A proline flanked by histidines, in a loop near the start of the chain, marks this site on the target, a reactive intermediate/imine deaminase from Bacteroidota. The binder is a nanobody, numbered sequentially along its chain. All structures and binding effects here are computed predictions, not measurements.

Target sequence: MANKTPVFHPHVKDGFKSPAYSPGVICDGWLYVSGQTPIDYPSGQVMLGTIESETRKVMSNILEILEGAGCSFDDVVKTTVHLADIADFEIYNAVYASYFTGVLPARTTVQSVLNRGIKVEIDVVAKVPEQ

Starting nanobody: QVQLVETGGGLVQAGGSLRLSCAASGRPLRHYIIAWFRQAPGTEREFVALIYRRGRIEYADSVKGRFVISRDNDKNMAYLQMNSLKSEDTAIYYCGAPKYVVRGNIQGPESYDYWGQGTQVTVSS

Predicted complex (target, then binder):
């Protein structure tokens, strides 16, 4: 059996656990972060807005999960981006790119039908730094 | 495994200041998120402040603007500078660290595996 360690967003409400997925999973030194939405974890509300504001919220949620696992954006090797409307690419891309320095992660960006009226959802894979 | 020891508590007048220290041994402090919690008699441990491995900081609303958390990884120390102290700040203060990665709400005490023995802070009016 694979040894898997769940990782949570640090502001998840006490006792909350999705019946269907983990917010992140570490296996063999790799962190897989579930697709993040522009959810506000303390309130549990989805923060609908512009593509710019939703991308910032999504990237912030990813960063907080990364930091809880000892990672930063510098440890991210792959991102997968789902846009509700591919016409939003340029605005999303400007926000997204602002979070990376150094060697940029591999990326896929696609148009998808997204839940709850959101404009963007992003997942990442990161290498957990050796302890 | 890391061992944590708090120092710096004491009696202080309202409006005064106090600096708490959290000394780490056994394993280097740099591996840990470090948080301060406090507990008054008859209450549960309450979140005060935390500092992530890379320096991002969170505060409880009740202390924001008055308390400053910091860490010095070279000295294996974390600190809580407490200014503008109020009688409501009277409590035993604990530093804590999670063993591994974040497995729940980081502001909840159940996310922490290592604790010091605590240091008493008493604010007199």
């Amino acid at each position: 059996m694979a040894n898997k360690t769940p990782v949570f967003h640090p502001h998840v409400k006490d006792g909350f656990k999705s019946p269907a997925y983990s917010p992140g999973v570490i296996c063999d030194g790799w962190l897989y972060v579930s697709g993040q939405t522009p959810i506000d974890y303390p309130s549990g509300q989805v923060m609908l807005g512009t593509i710019e504001s939703e991308t910032r919220k999504v990237m912030s949620n990813i960063l907080e999960i990364l930091e809880g696992a000892g990672c930063s954006f510098d440890d991210v090797v792959k991102t997968t981006v789902h846009l509700a409307d591919i016409a939003d690419f340029e605005i999303y891309n400007a926000v997204y790119a602002s979070y990376f320095t150094g060697v940029l992660p591999a990326r896929t960006t696609v148009q998808s039908v997204l839940n709850r009226g959101i404009k963007v959802e992003i997942d990442v894979v990161a290498k957990v730094p050796e302890q | 495994q890391v061992q944590l020891v708090e120092t710096g508590g004491g009696l202080v007048q309202a409006g005064g200041s106090l600096r708490l220290s959290c000394a780490a041994s056994g394993r280097p402090l740099r591996h840990y998120i470090i948080a301060w919690f406090r507990q008054a008699p008859g209450t549960e441990r309450e979140f005060v402040a935390l500092i992530y491995r890379r320096g991002r900081i969170e505060y409880a609303d009740s202390v924001k603007g008055r308390f400053v958390i910091s860490r010095d990884n070279d000295k294996n120390m974390a600190y809580l500078q407490m200014n503008s102290l109020k009688s409501e700040d009277t409590a035993i203060y604990y530093c804590g660290a999670p063993k591994y990665v974040v497995r729940g709400n980081i502001q909840g005490p159940e996310s922490y595996d290592y604790w010091g023995q605590g240091t008493q802070v008493t604010v007199s009016s």

Each candidate makes one change to the reference, the best nanobody so far.

Is G104Y predicted to enhance affinity, reduce it or leave it alone? To reduce it. This CDR3 glycine only grazes target loop residues F8, H9, P10 and V12. With tyrosine, no reliable binding pose emerges, perhaps because the ring lacks room.

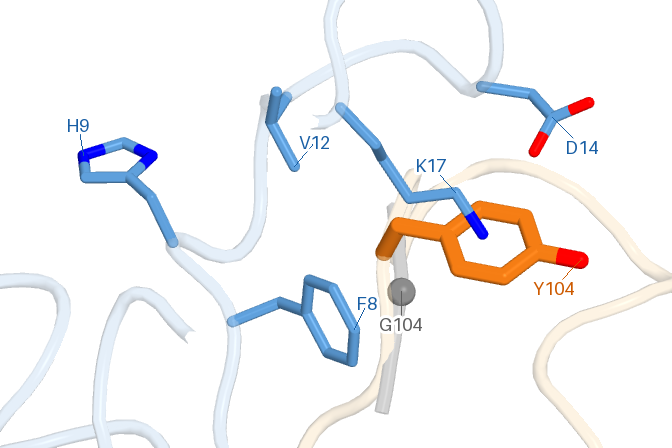
G104Y is shown near target F8, H9 and V12, with the old residue gray, the new one orange and the target's residues blue. Each close-up shows one of several predicted models, with close polar atoms joined by dashes; only those that persist from model to model count as bonds in the text.

What impact does N105S have on modelled binding strength? It decreases. In CDR3, N105 rests against target H11 and V12 and hydrogen-bonds to the V12 backbone. Serine may be too short to do the same, and the pose becomes uncertain.

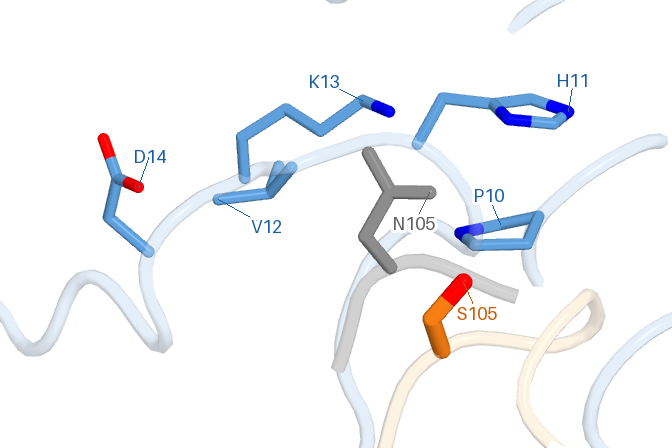
N105S is shown with target H11, V12 and K13.

How does Y52F change predicted binding? It leaves it about as is. The CDR2 tyrosine lies against target E67; phenylalanine keeps that contact and adds target P10, while binder R53 loses its hydrogen bond to the E67 backbone. The hydroxyl seems dispensable, but the reference keeps tyrosine.

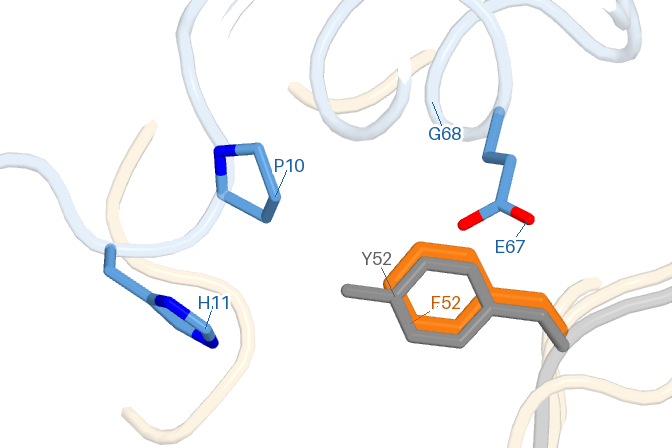
Y52F is shown with target P10, E67 and G68.

Is R54K expected to be affinity-enhancing, affinity-reducing or neutral? Affinity-enhancing, and it becomes the reference. The CDR2 arginine touches target S72 and forms a salt bridge with D75, whereas lysine settles against target G70 and C71. Binder Y52 gains contact with target G68, and binder V102 with target F8, though R53 loses its bond to the target's E67 backbone. A smaller positive group may let the loops seat better.

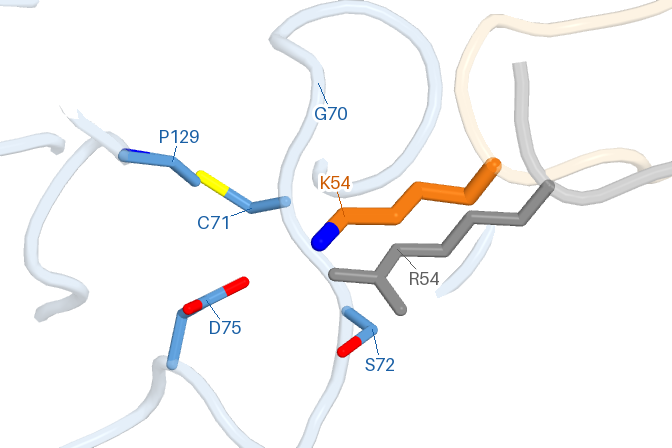
R54K is shown with target G70, C71, S72 and D75.

What does G104P do to computed binding strength? It decreases sharply. Glycine's light contact with the target loop gives way to an unresolved pose. Proline restricts the backbone and removes its amide hydrogen, which may prevent the shape CDR3 needs.

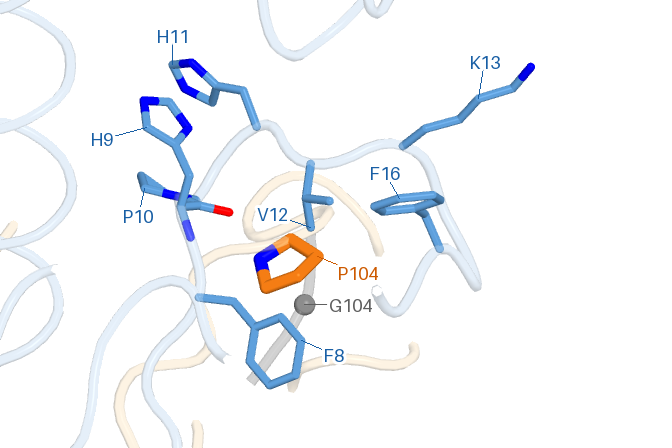
G104P is laid onto the earlier design's pose, near target F8, H9, P10 and V12.

How does Y52R alter predicted binding? It erodes it severely. In the current reference, the ring lies against target P10, E67 and G68. Arginine yields no dependable pose despite the nearby glutamate, suggesting that an opposite charge cannot replace aromatic packing.

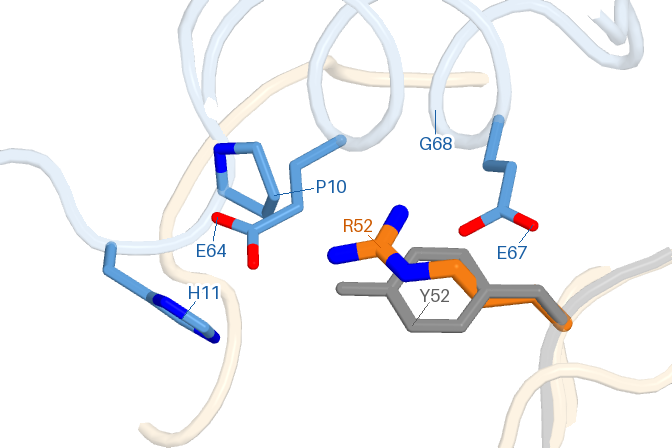
Y52R is laid onto the earlier design's pose, near target P10, E64 and E67.

Does Y52N enhance, reduce or preserve modelled affinity? It greatly reduces it. Small, polar asparagine probably cannot cover target P10, E67 and G68 as a ring does, and the nanobody finds no clear placement. Of the replacements tried here, only the aromatic one is tolerated.

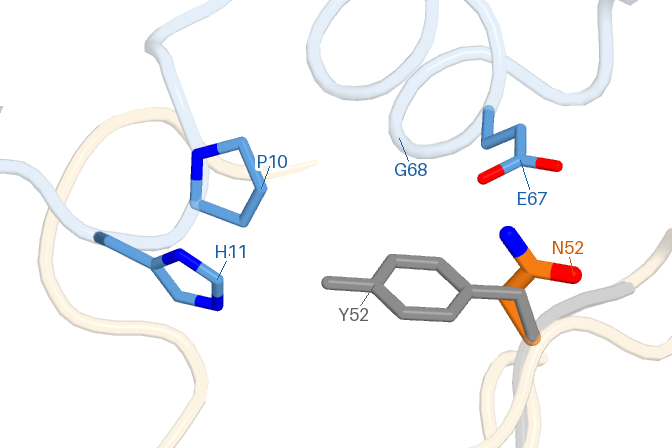
Y52N is laid onto the earlier design's pose, near target P10, E67 and G68.

What is the impact of G104A on predicted binding strength? It decreases. Adding just a methyl group where glycine skims the target loop leaves the pose in doubt. This points to very tight space or a backbone conformation that favors glycine.

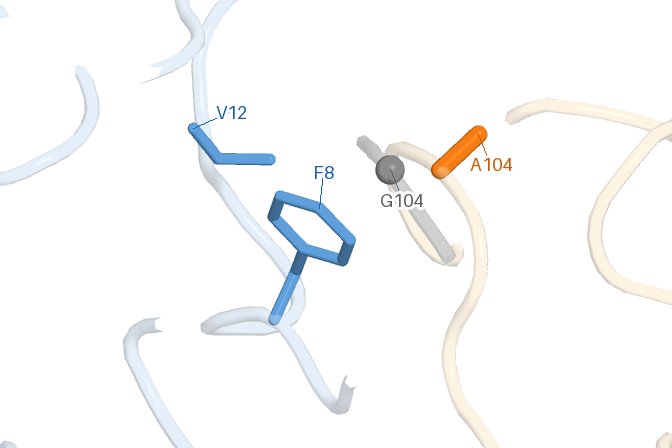
G104A is shown with target F8 and V12.

How is E110G expected to change binding? It leaves it much the same. This CDR3 glutamate sits near the like-charged target D14 in the starting design, but has no stable target contact in the reference, and glycine makes none either. Binder V101 gains contact with target I26, while binder R56 loses a salt bridge to target E64. The change is not kept.

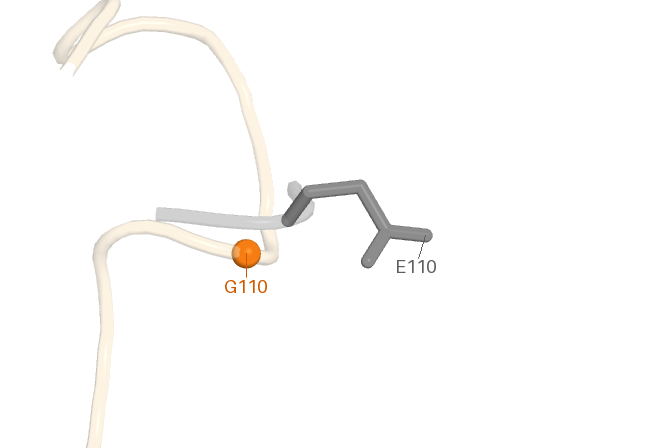
E110G is shown with no target residue close enough to draw.

Is G104M predicted to raise, lower or maintain affinity? To lower it greatly. Even flexible methionine gives no settled pose in place of glycine's glancing contact. With tyrosine, proline and alanine also faring worse, the position appears to need the absence of a side chain.

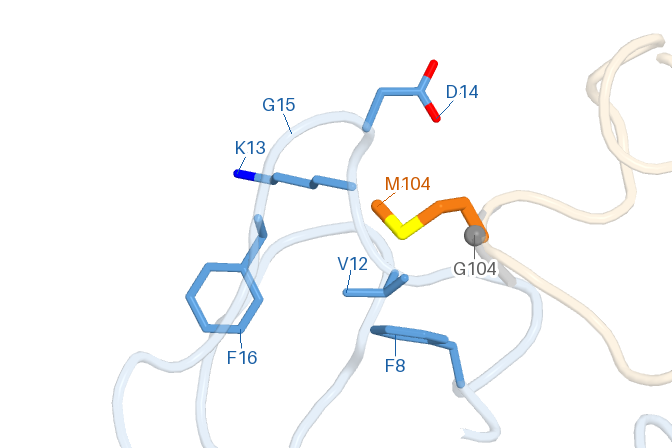
G104M is shown with target F8, V12 and F16.

What happens to computed binding strength with V102R? It falls steeply. In CDR3, V102 nestles against target F8, P10 and G68, and its backbone hydrogen-bonds to those of F8 and G68. Long, charged arginine probably fits poorly in this largely nonpolar spot, and no convincing pose results.

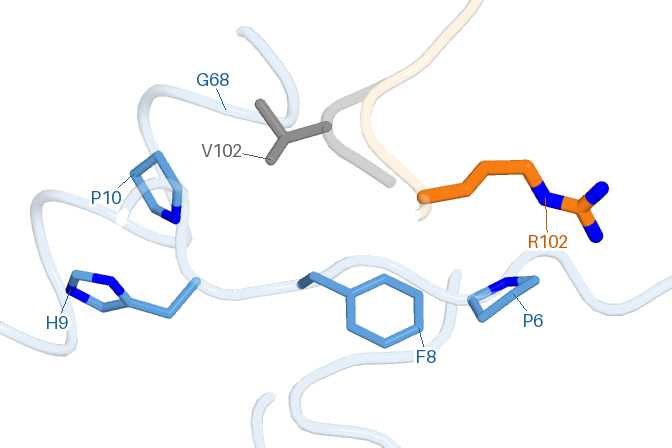
V102R is laid onto the earlier design's pose, near target F8, P10 and G68.

How does R103G affect modelled binding? It erodes it badly. The CDR3 arginine leans on target F8, and with glycine the nanobody cannot be placed reliably. Lost packing, a floppier loop or both could be responsible.

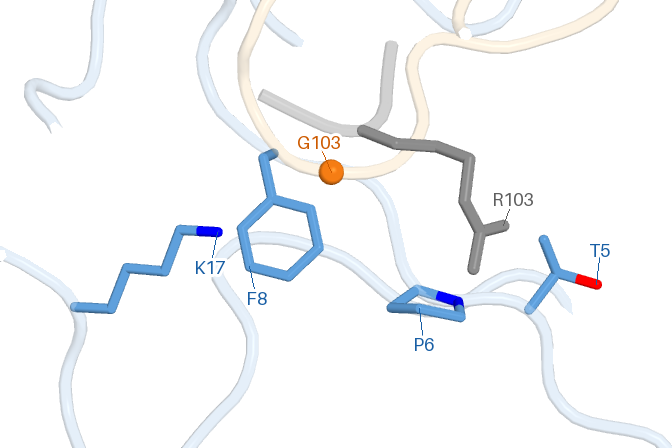
R103G is shown with target F8 and K17.

Is R53Q enhancing, reducing or neutral for predicted affinity? Enhancing, so it joins R54K in the reference. At this stage the CDR2 arginine hydrogen-bonds to the target's G68 backbone and touches G70. Glutamine keeps only the G70 contact, so the contacts do not explain the gain.

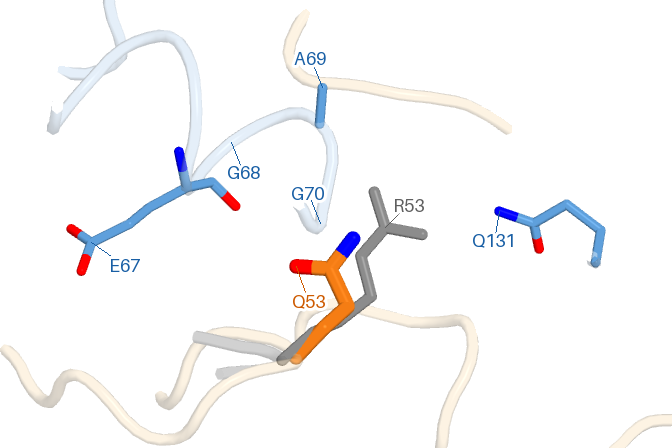
R53Q is shown with target G68, A69 and G70.

What impact does P98V have on expected binding strength? It increases greatly, and the change is carried forward. Neither residue at this CDR3 position makes lasting contact with the target, but its neighbors rearrange. Binder Y100 gains packing against target I26 and A69, and binder V101 takes over from V102 in backbone hydrogen bonding to target F8. Packing is lost between V101 and target V7, and between binder E58 and target H11. Removing proline's constraint plausibly lets CDR3 shift into a better register.

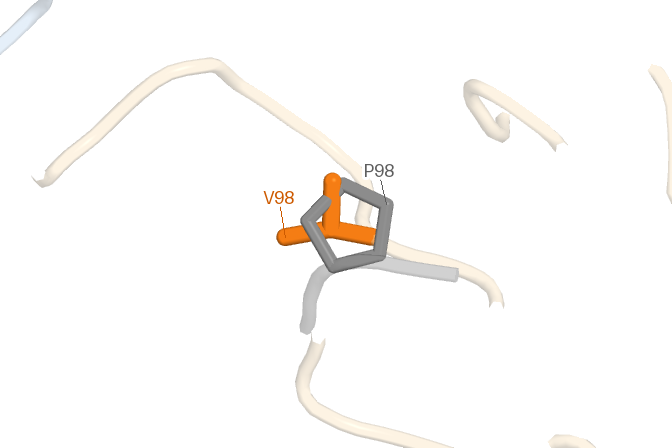
P98V is shown with no target residue near enough to draw.

How does H31T change computed binding? It leaves it about as is. The CDR1 histidine touches and hydrogen-bonds to target Q131, while threonine only touches it. That bond to the end of the target chain seems to add little, and the reference keeps histidine.

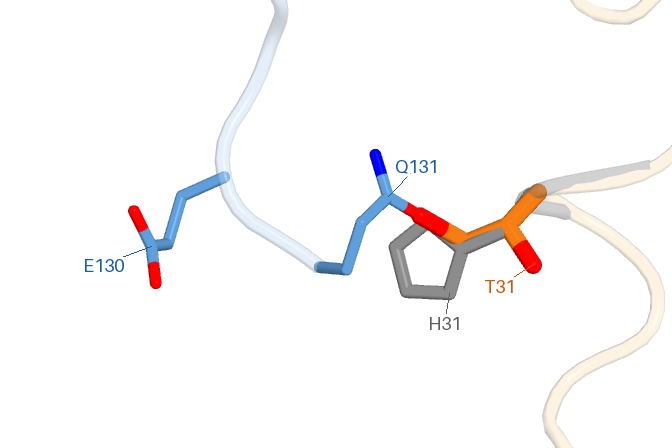
H31T is shown with target E130 and Q131.

Does R103K enhance, reduce or preserve predicted affinity? It roughly preserves it, and is not adopted. R103 now makes a backbone hydrogen bond to target K17, whereas lysine merely brushes target F8. Binder K99 gains contact with target Q131, and binder N105 loses its backbone bond to target P10. Another long, positive side chain appears adequate here.

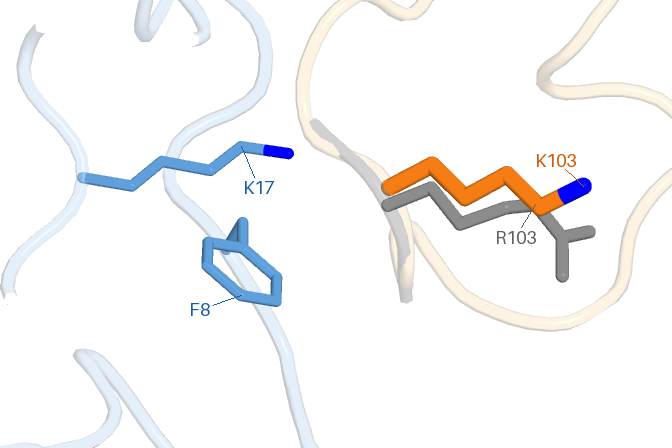
R103K is shown with target F8 and K17.

What does V101F do to modelled binding strength? It decreases sharply. Phenylalanine keeps this CDR3 valine's backbone bonds to target F8 and G68 and its packing against F8, P10 and G68, and adds H9. Binder I33, K54 and E58 also gain contacts. However, binder Y52 loses contact with target G68, and binder R103 and N105 lose their backbone bonds to target K17 and P10, respectively. The larger ring may displace its neighbors at a cost the extra packing cannot repay.

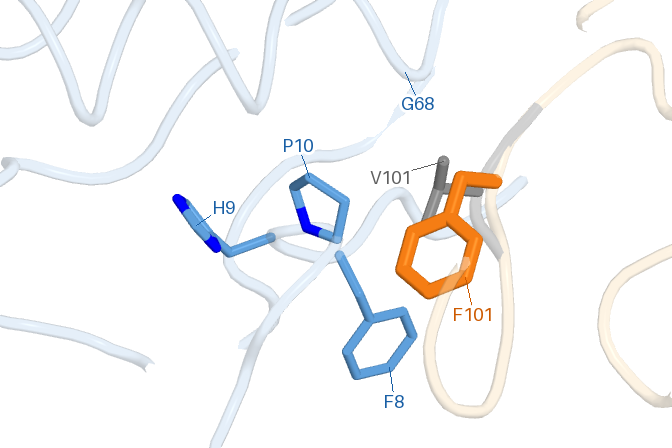
V101F is shown with target F8, H9, P10 and G68.

The best design overall is R53Q/R54K/P98V, predicted to bind far better than the start and with a confidently modelled interface.

Final nanobody: QVQLVETGGGLVQAGGSLRLSCAASGRPLRHYIIAWFRQAPGTEREFVALIYQKGRIEYADSVKGRFVISRDNDKNMAYLQMNSLKSEDTAIYYCGAVKYVVRGNIQGPESYDYWGQGTQVTVSS

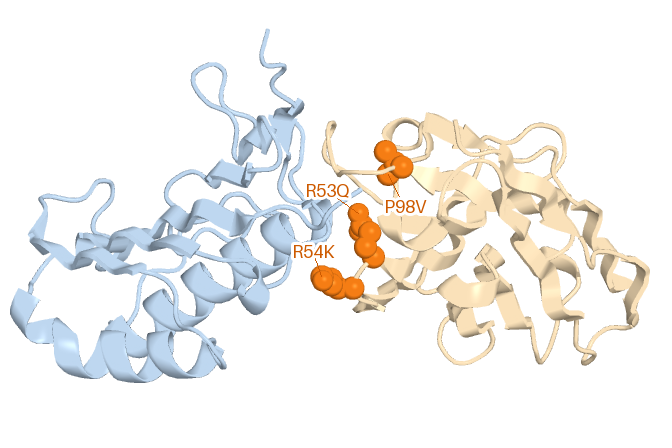
The final complex shows the target in pale blue and the binder in pale orange, with side chains that differ from the start as orange spheres.

The predictions favor a binder whose CDR3 pairs backbone to backbone with the target: V101 with target F8 and G68, and N105 and I106 with target P10. They prefer compact valine at 101, glycine at 104, asparagine over serine at 105, and a long side chain such as arginine or lysine at 103. Valine rather than proline at 98 appears to set the loop's register, bringing the Y100 ring onto the target's nonpolar I26, A69 and V128.

In CDR2, they favor an aromatic ring at 52 against target P10, E67 and G68, glutamine at 53 beside target G70, and lysine at 54, which forms a salt bridge with target D75 in the final model. Binder R56 pairs with target E67, and binder E58 hydrogen-bonds to target H11. The changes to avoid, by these predictions, are adding a side chain at 104, removing the one at 103, losing the ring at 52, and putting a bulky ring at 101 or arginine at 102.